Scientist: The target is a putative pterin-4-alpha-carbinolamine dehydratase, with this sequence: MKDNQLVHLQQGNCKPCEGGVAPLKRNEFQPYLDAISGWNAVDEKKIEKDFKFKNFKEALAFVDKVGEIAEKEGHHPDMYLHGWNKVKLTLSTHAIGGLSINDFILAAKVDQQSTITTLT

The starting design is an 83-residue minibinder: GILDILPAALIKDKDGNWVLKAFLKNYNFVFYIDLKELNKEEMKKDPDFKDKDYDEYMAYIKEMKKRYKLYSSPEEFVEVFKQ

Computed backbone of the complex, before any changes:
Amino acid sequence: MKDNQLVHLQQGNCKPCEGGVAPLKRNEFQPYLDAISGWNAVDEKKIEKDFKFKNFKEALAFVDKVGEIAEKEGHHPDMYLHGWNKVKLTLSTHAIGGLSINDFILAAKVDQQSTITTLT
Amino acid sequence: GILDILPAALIKDKDGNWVLKAFLKNYNFVFYIDLKELNKEEMKKDPDFKDKDYDEYMAYIKEMKKRYKLYSSPEEFVEVFKQ
Repeated sequence: MKDNQLVHLQQGNCKPCEGGVAPLKRNEFQPYLDAISGWNAVDEKKIEKDFKFKNFKEALAFVDKVGEIAEKEGHHPDMYLHGWNKVKLTLSTHAIGGLSINDFILAAKVDQQSTITTLT
Repeated sequence: GILDILPAALIKDKDGNWVLKAFLKNYNFVFYIDLKELNKEEMKKDPDFKDKDYDEYMAYIKEMKKRYKLYSSPEEFVEVFKQ
């Protein structure tokens, strides 16, 4: 059995992308996109996901946790908190004008944080 | 939280709504909070809504509007803090 692509992303480390490197094409990034849940590609240049929380405090706490991951990885999403309890995350690699494996590594790590939320 | 350590400003979006934007030192990280005042009836449409959520949300918006300076555009804010 192949170790699933999700585990590879979760255990990956984001590395700086230098300009001049071509973004991933659809056939190259689709396996990564298939490995993560709820993310959608936009214009083949970015991926985004919508999150909803029980209240504003939980939405803010999520944004803070994503910020910590982004700082640790050196790769950052756009984060849009709206509608009092909703967050949209958008990932792309600005230096290359499109998607890199970093976008999918970060997406996978973000999803780990959202699944850790308990209801207790 | 993250807003305690990031430069941030109030900026109008394309529709004229006030948005709080925060940036990392390298300005690659963009965090937006929509400060559009929602009325309680709009918030009640969410089944998870409780009355205290309205008070907490409105108090946060009021505090952010007091804490941060207003800029005319995202470009103006970025230019000031890049220099």

Where do the two meet?

Colleague: The binder's third strand pairs with a target strand through backbone hydrogen bonds to Met79 and Leu81. Nearby, the binder covers the target's helical residues Phe56, Leu60, Val63 and Asp64, while its first two helices and neighbouring loops gather around target Trp84. All structures and changes in binding described here are computed, not measured.

Scientist: Take that binder as the template, the best design so far, on which each edit is made. What does Tyr60Leu do?

Colleague: It is predicted to be neutral, so the template stays. In the binder's second helix, tyrosine lies against target Phe56 and Leu60, whereas leucine meets Phe56 and Lys57. Binder Ile33 and Met64 gain contact with Phe56, and binder Asp48 leaves target Lys54. These shifts may offset one another.

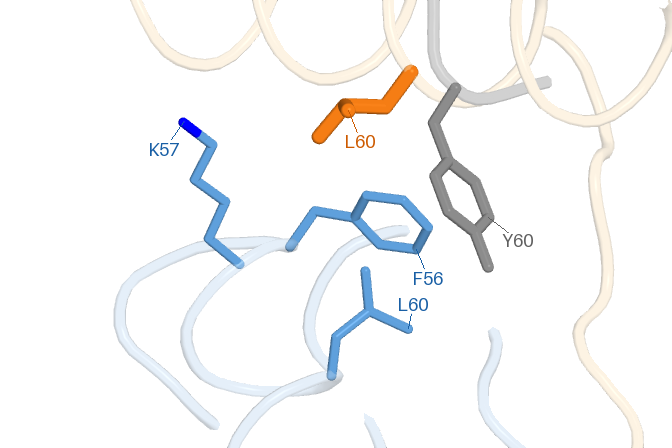
Tyr60Leu is shown with target Phe56, Lys57 and Leu60, the old side chain in gray, the new in orange and the target residues in blue. Only one of the repeated predictions is pictured each time, with dashes for its possible hydrogen bonds; the text follows the consensus of the predictions, so the two can differ.

Scientist: What about Phe31Ala, in the third strand?

Colleague: It comes out level in the prediction and is not kept. Alanine still touches target Met79 but cannot reach Val63 as the ring does. Binder Leu24 also loses target His76, while binder Leu3 picks up target Leu60. The large ring seems dispensable.

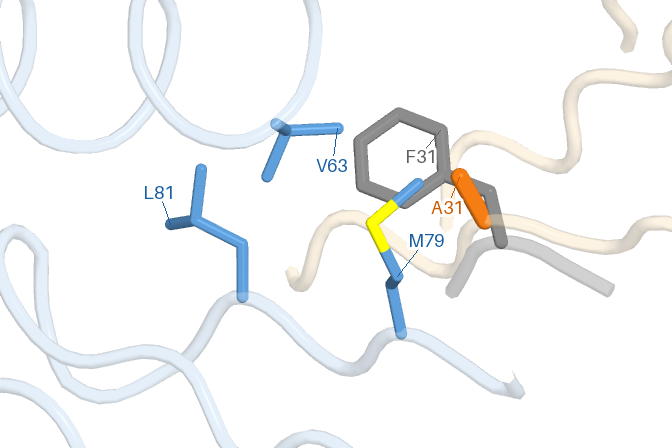
Phe31Ala is shown with target Val63, Met79 and Leu81.

Scientist: And next door, Tyr32Arg?

Colleague: That is predicted to strengthen binding, and the variant becomes the template. Both residues form backbone hydrogen bonds with target Met79 and Leu81 and rest against Tyr80. Arginine's long, positively charged side chain may suit that aromatic ring, but the unchanged contacts do not establish a cause.

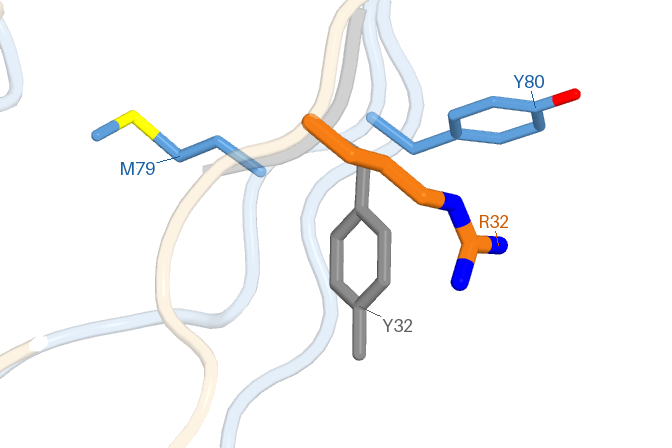
Tyr32Arg is shown beside target Met79 and Tyr80.

Scientist: How does Asp53Ala fare?

Colleague: It comes out behind in the prediction, so aspartate stays. This second-helix position touches target Trp84 with either side chain. The carboxylate may help organize its surroundings, though no lost contact accounts for the result.

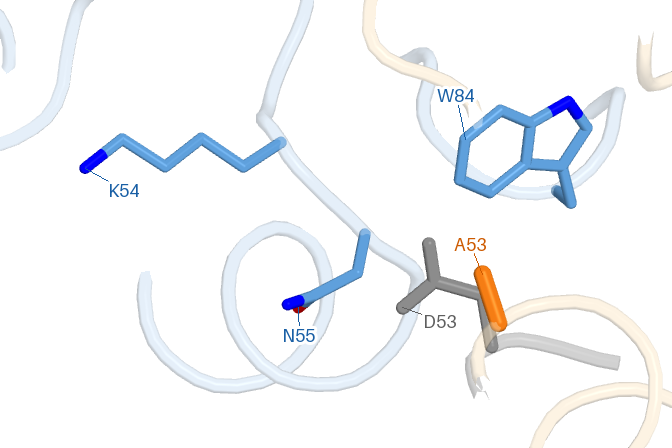
Asp53Ala appears with target Lys54, Asn55 and Trp84.

Scientist: What happens with Arg32Trp+Tyr57Asp?

Colleague: The pair is predicted to weaken binding greatly and is dropped. In the template, binder Arg32 lies on target Tyr80, and Tyr57, in the binder's second helix, touches target Phe56 and Trp84. The variant cannot be placed reliably, so its contacts are unknown. A charge between those aromatic rings could be costly, as could a bulky tryptophan on the strand, but the effects cannot be separated.

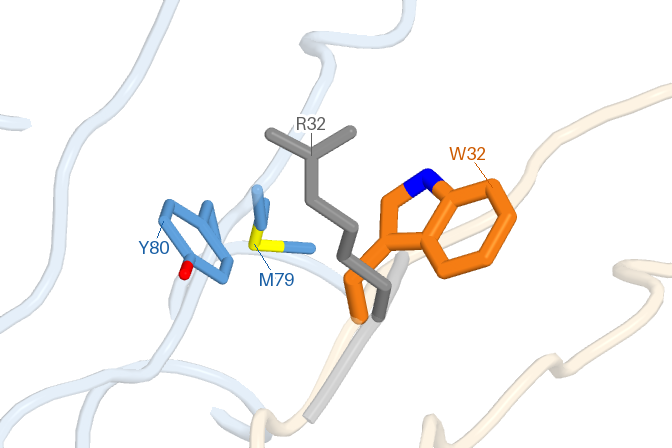
Arg32Trp is shown with target Met79 and Tyr80.

Scientist: What does Phe31Ile give?

Colleague: The predicted effect is positive, and Ile31 joins Arg32 in the template. Isoleucine contacts target Val63 and Met79, just as phenylalanine does. Side chains branched close to the backbone favor strands, so it may support the pairing while fitting this hydrophobic patch more comfortably.

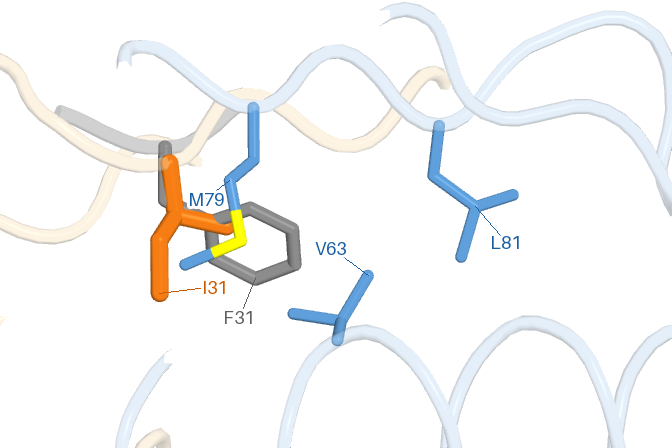
Phe31Ile appears with target Val63, Met79 and Leu81.

Scientist: And Gly1Asn, at the binder's amino terminus?

Colleague: Predicted binding is essentially unchanged, and glycine stays. Asparagine settles against target Asp64, which glycine only grazes. Chain ends are often mobile, which may be why the added contact counts for little.

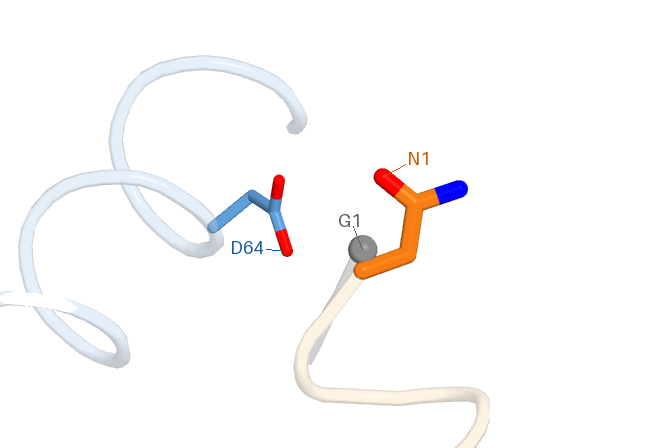
Gly1Asn is shown beside target Asp64.

Scientist: How about Asp34Tyr+Leu38Met?

Colleague: Together they are predicted to be deleterious, and neither is kept. On the third strand, tyrosine preserves the backbone bond to target Leu81 and the contacts with Tyr80 and His82, but loses aspartate's hydrogen bond to Tyr80. In the following binder loop, methionine touches target Gly83 and Trp84 as leucine does. The missing bond is a plausible cause, although this variant does not isolate it.

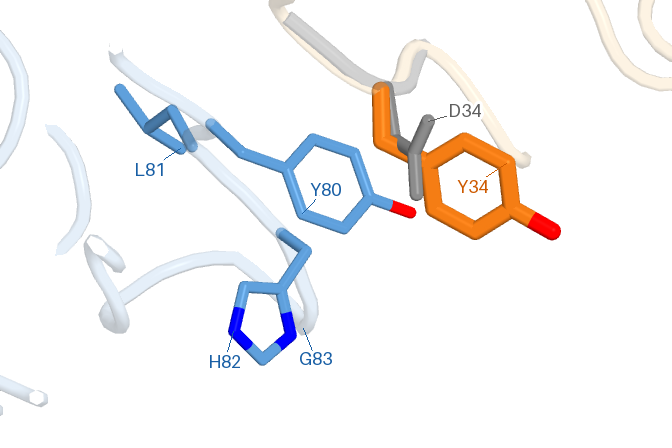
Asp34Tyr is shown with target Tyr80, Leu81, His82 and Gly83.

Scientist: What is the result of Phe49Trp?

Colleague: It is predicted to weaken binding, so the template keeps phenylalanine. Either ring reaches target Trp84 from this binder loop. The larger indole may be harder to accommodate, but the contacts alone do not show why.

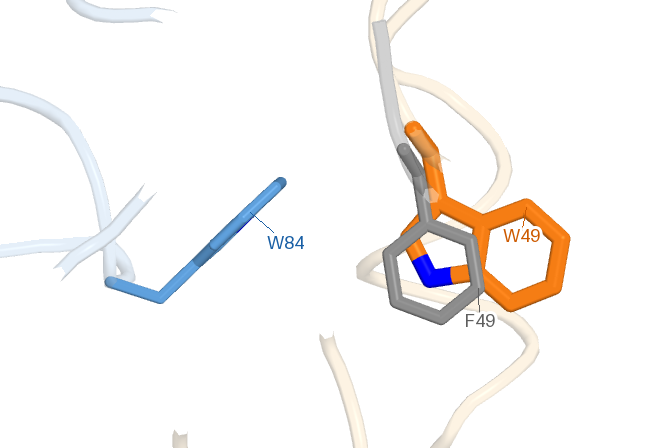
Phe49Trp appears beside target Trp84.

Scientist: And Asp34Phe by itself?

Colleague: It comes out far behind in the prediction and is discarded. The backbone bond to target Leu81 and the contacts with Tyr80 and His82 survive, but the hydrogen bond to Tyr80 goes. A new salt bridge between binder Arg32 and target Asp78 does not rescue it. This suggests that binder position 34 needs a small hydrogen-bond acceptor more than a broad hydrophobic surface.

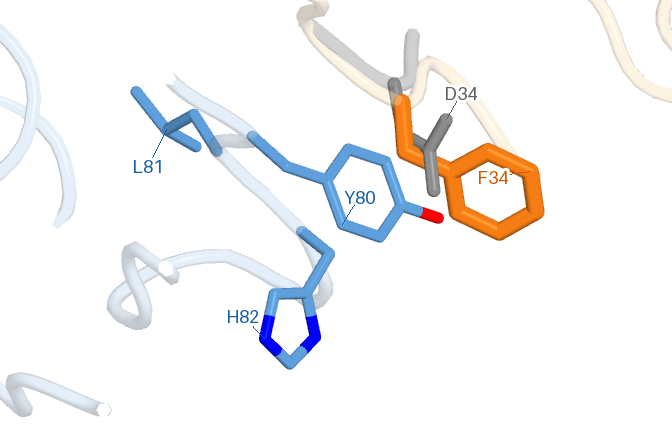
Asp34Phe is shown with target Tyr80, Leu81 and His82.

Scientist: What does Phe29Glu do?

Colleague: It is predicted to be beneficial and enters the template. In the starting design this loop phenylalanine touches target His76 and Pro77, but by now it only brushes Asp78, and glutamate does the same. Contacts therefore do not explain the gain. Possibly a charged residue suits a largely exposed position better than an oily ring.

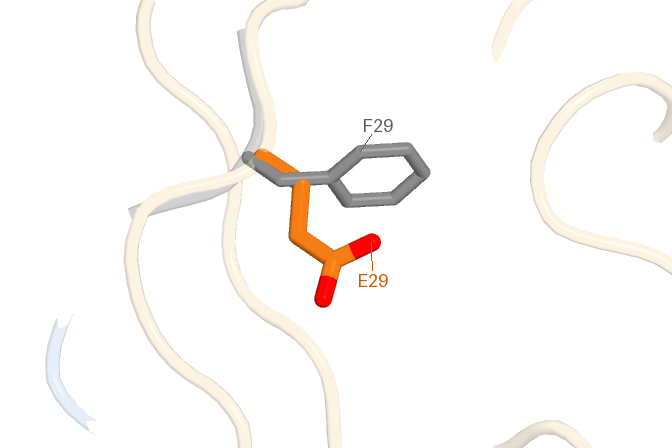
Phe29Glu is shown with no target residue close enough to draw.

Scientist: How does Asp48Tyr+Phe49Tyr compare?

Colleague: The predicted effect is neutral, leaving the template as it is. In this binder loop, position 48 trades target Lys54 for Leu119, while position 49 stays against target Trp84. Both edits may be tolerated, or their effects may cancel.

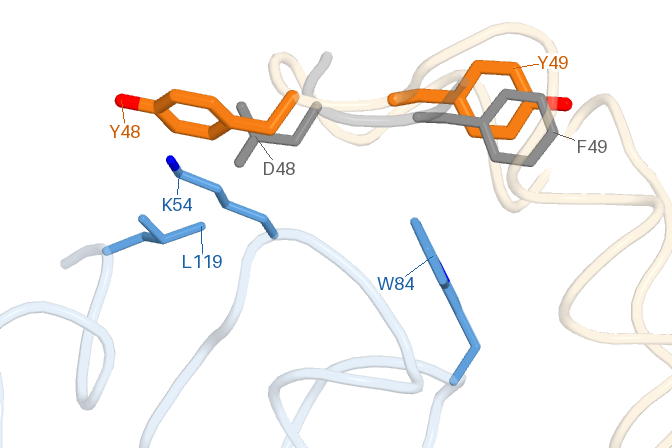
Asp48Tyr+Phe49Tyr appears with target Lys54, Trp84 and Leu119.

Scientist: And Val80Ala, in the binder's third helix?

Colleague: It comes out about even in the prediction and is not adopted. Neither side chain keeps up any contact with the target, which is consistent with trimming it having little effect.

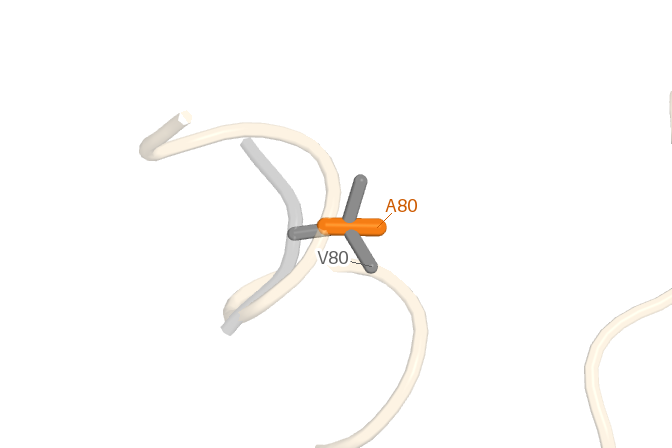
Val80Ala is shown with no target residue in drawing range.

Scientist: What about Leu38Asn?

Colleague: It is predicted to be neutral, and leucine remains. Leucine leans on target Trp84, whereas the polar asparagine makes no lasting contact. This loop residue apparently adds little to the cluster around that ring.

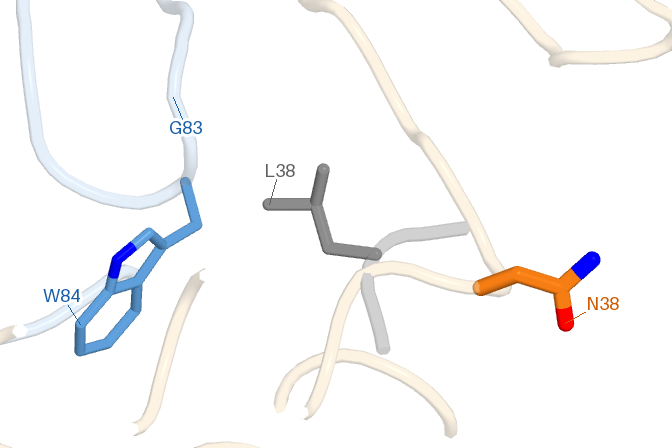
Leu38Asn is shown with target Gly83 and Trp84.

Scientist: How does Arg32Lys fare?

Colleague: The prediction puts it level with the template, which keeps arginine. Lysine retains the backbone bonds to target Met79 and Leu81 and the contact with Tyr80. A long, positively charged side chain may be what matters here, more than arginine's particular tip.

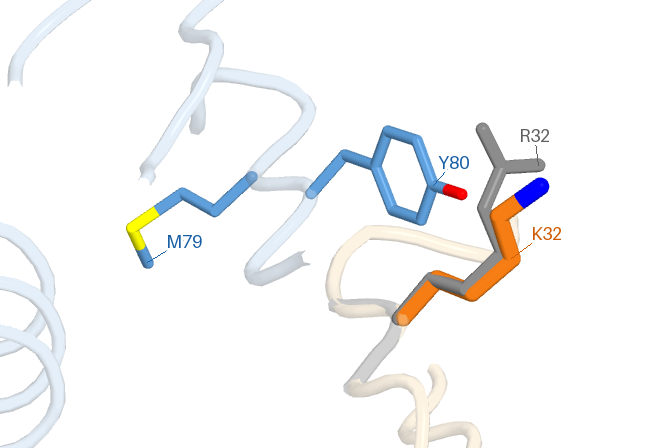
Arg32Lys appears beside target Met79 and Tyr80.

Scientist: What happens with Asp34Leu+Asp46Leu?

Colleague: The predicted effect is strongly negative, and both are dropped. In the template, binder Asp34 hydrogen-bonds to target Tyr80. Binder Asp46, in a loop, forms a salt bridge with target Lys52, hydrogen-bonds to Asn85 and touches Trp84. Leucine side chains cannot make those polar interactions, which may explain the loss. However, the variant has no dependable modelled position on the target, and neither edit can be blamed alone.

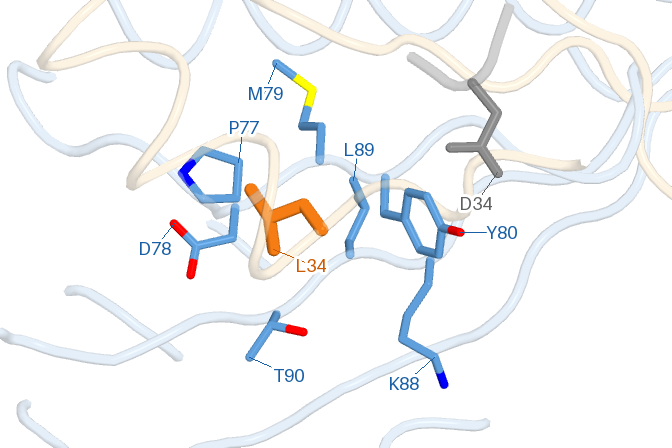
Asp34Leu is shown with the variant laid onto the earlier design's pose, near target residues including Asp78, Met79 and Tyr80.

Scientist: And Ile31Tyr?

Colleague: It is predicted to weaken binding sharply, so isoleucine stays. Both touch target Met79, but with tyrosine, binder Ile33 loses contact with target Phe56. Since phenylalanine and alanine fare alike here, bulk alone seems an incomplete explanation. Tyrosine's hydroxyl may fit poorly in this hydrophobic patch and disturb the strand.

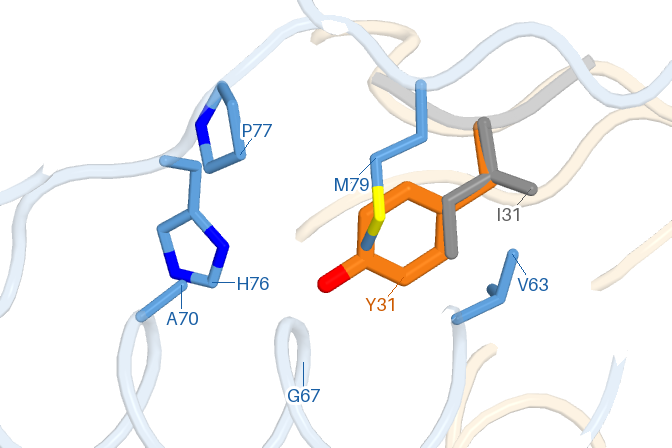
Ile31Tyr is shown among target residues including Val63, His76 and Met79.

Scientist: What does Ile11Phe+Asn39Thr give?

Colleague: This variant comes out ahead in the prediction and becomes the template. Position 11 is in the binder's first strand and position 39 in a loop, and neither engages the target consistently before or after. An effect on the binder's own fold is possible, but the contacts give no explanation, and the credit cannot be divided.

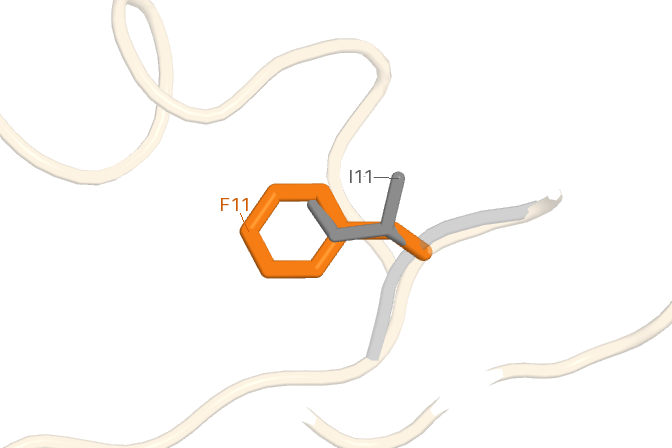
Ile11Phe is shown with no target residue near enough to include.

Scientist: And Ile5Lys?

Colleague: Its predicted effect is negligible, so it is not kept. Isoleucine in this binder loop just skims target Glu71. Lysine offers a complementary charge but forms no persistent contact, perhaps because it stays in the solvent.

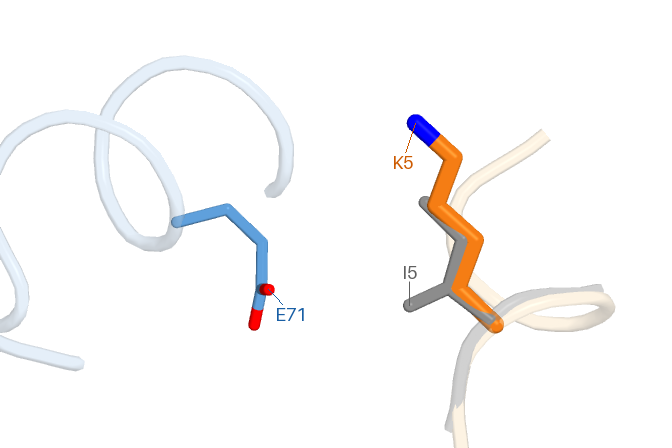
Ile5Lys appears with target Glu71.

Scientist: Which design is best overall?

Colleague: The one carrying Tyr32Arg, Phe31Ile, Phe29Glu and Ile11Phe+Asn39Thr. It comes out far ahead of the start in the prediction, and its interface is modelled with confidence. Its sequence is: GILDILPAALFKDKDGNWVLKAFLKNYNEVIRIDLKELTKEEMKKDPDFKDKDYDEYMAYIKEMKKRYKLYSSPEEFVEVFKQ

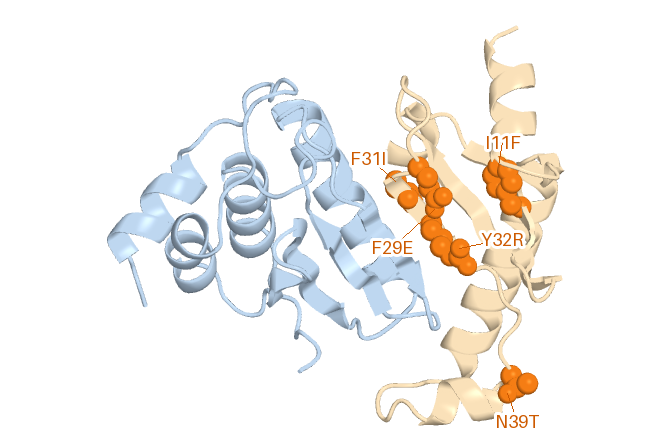
The whole final complex is shown with the target in pale blue, the binder in pale orange and the side chains that differ from the start as orange spheres.

Scientist: So what does this target want from a binder?

Colleague: The predictions favor a strand whose positions 30, 32 and 34 pair with the backbone of target Met79 and Leu81. Along it, they prefer hydrophobic, branched isoleucine at 31, arginine or lysine at 32 against target Tyr80, and aspartate at 34 to hydrogen-bond with that same tyrosine.

Around target Trp84, they favor binder Phe49 over tryptophan and Asp53 over alanine. They also support keeping binder Asp46 for target Lys52 and Asn85, and aromatic binder Tyr57 for target Phe56 and Trp84, though both are changed only in paired edits. Binder positions 38 and 60 look more permissive. Away from the main contacts, the predictions favor binder Glu29 and the combination of Phe11 and Thr39.

They argue against tyrosine at 31 and against aromatic or hydrophobic replacements at 34. Overall, they favor preserving the polar contacts and matching each side chain to its surroundings over simply adding bulk at the interface.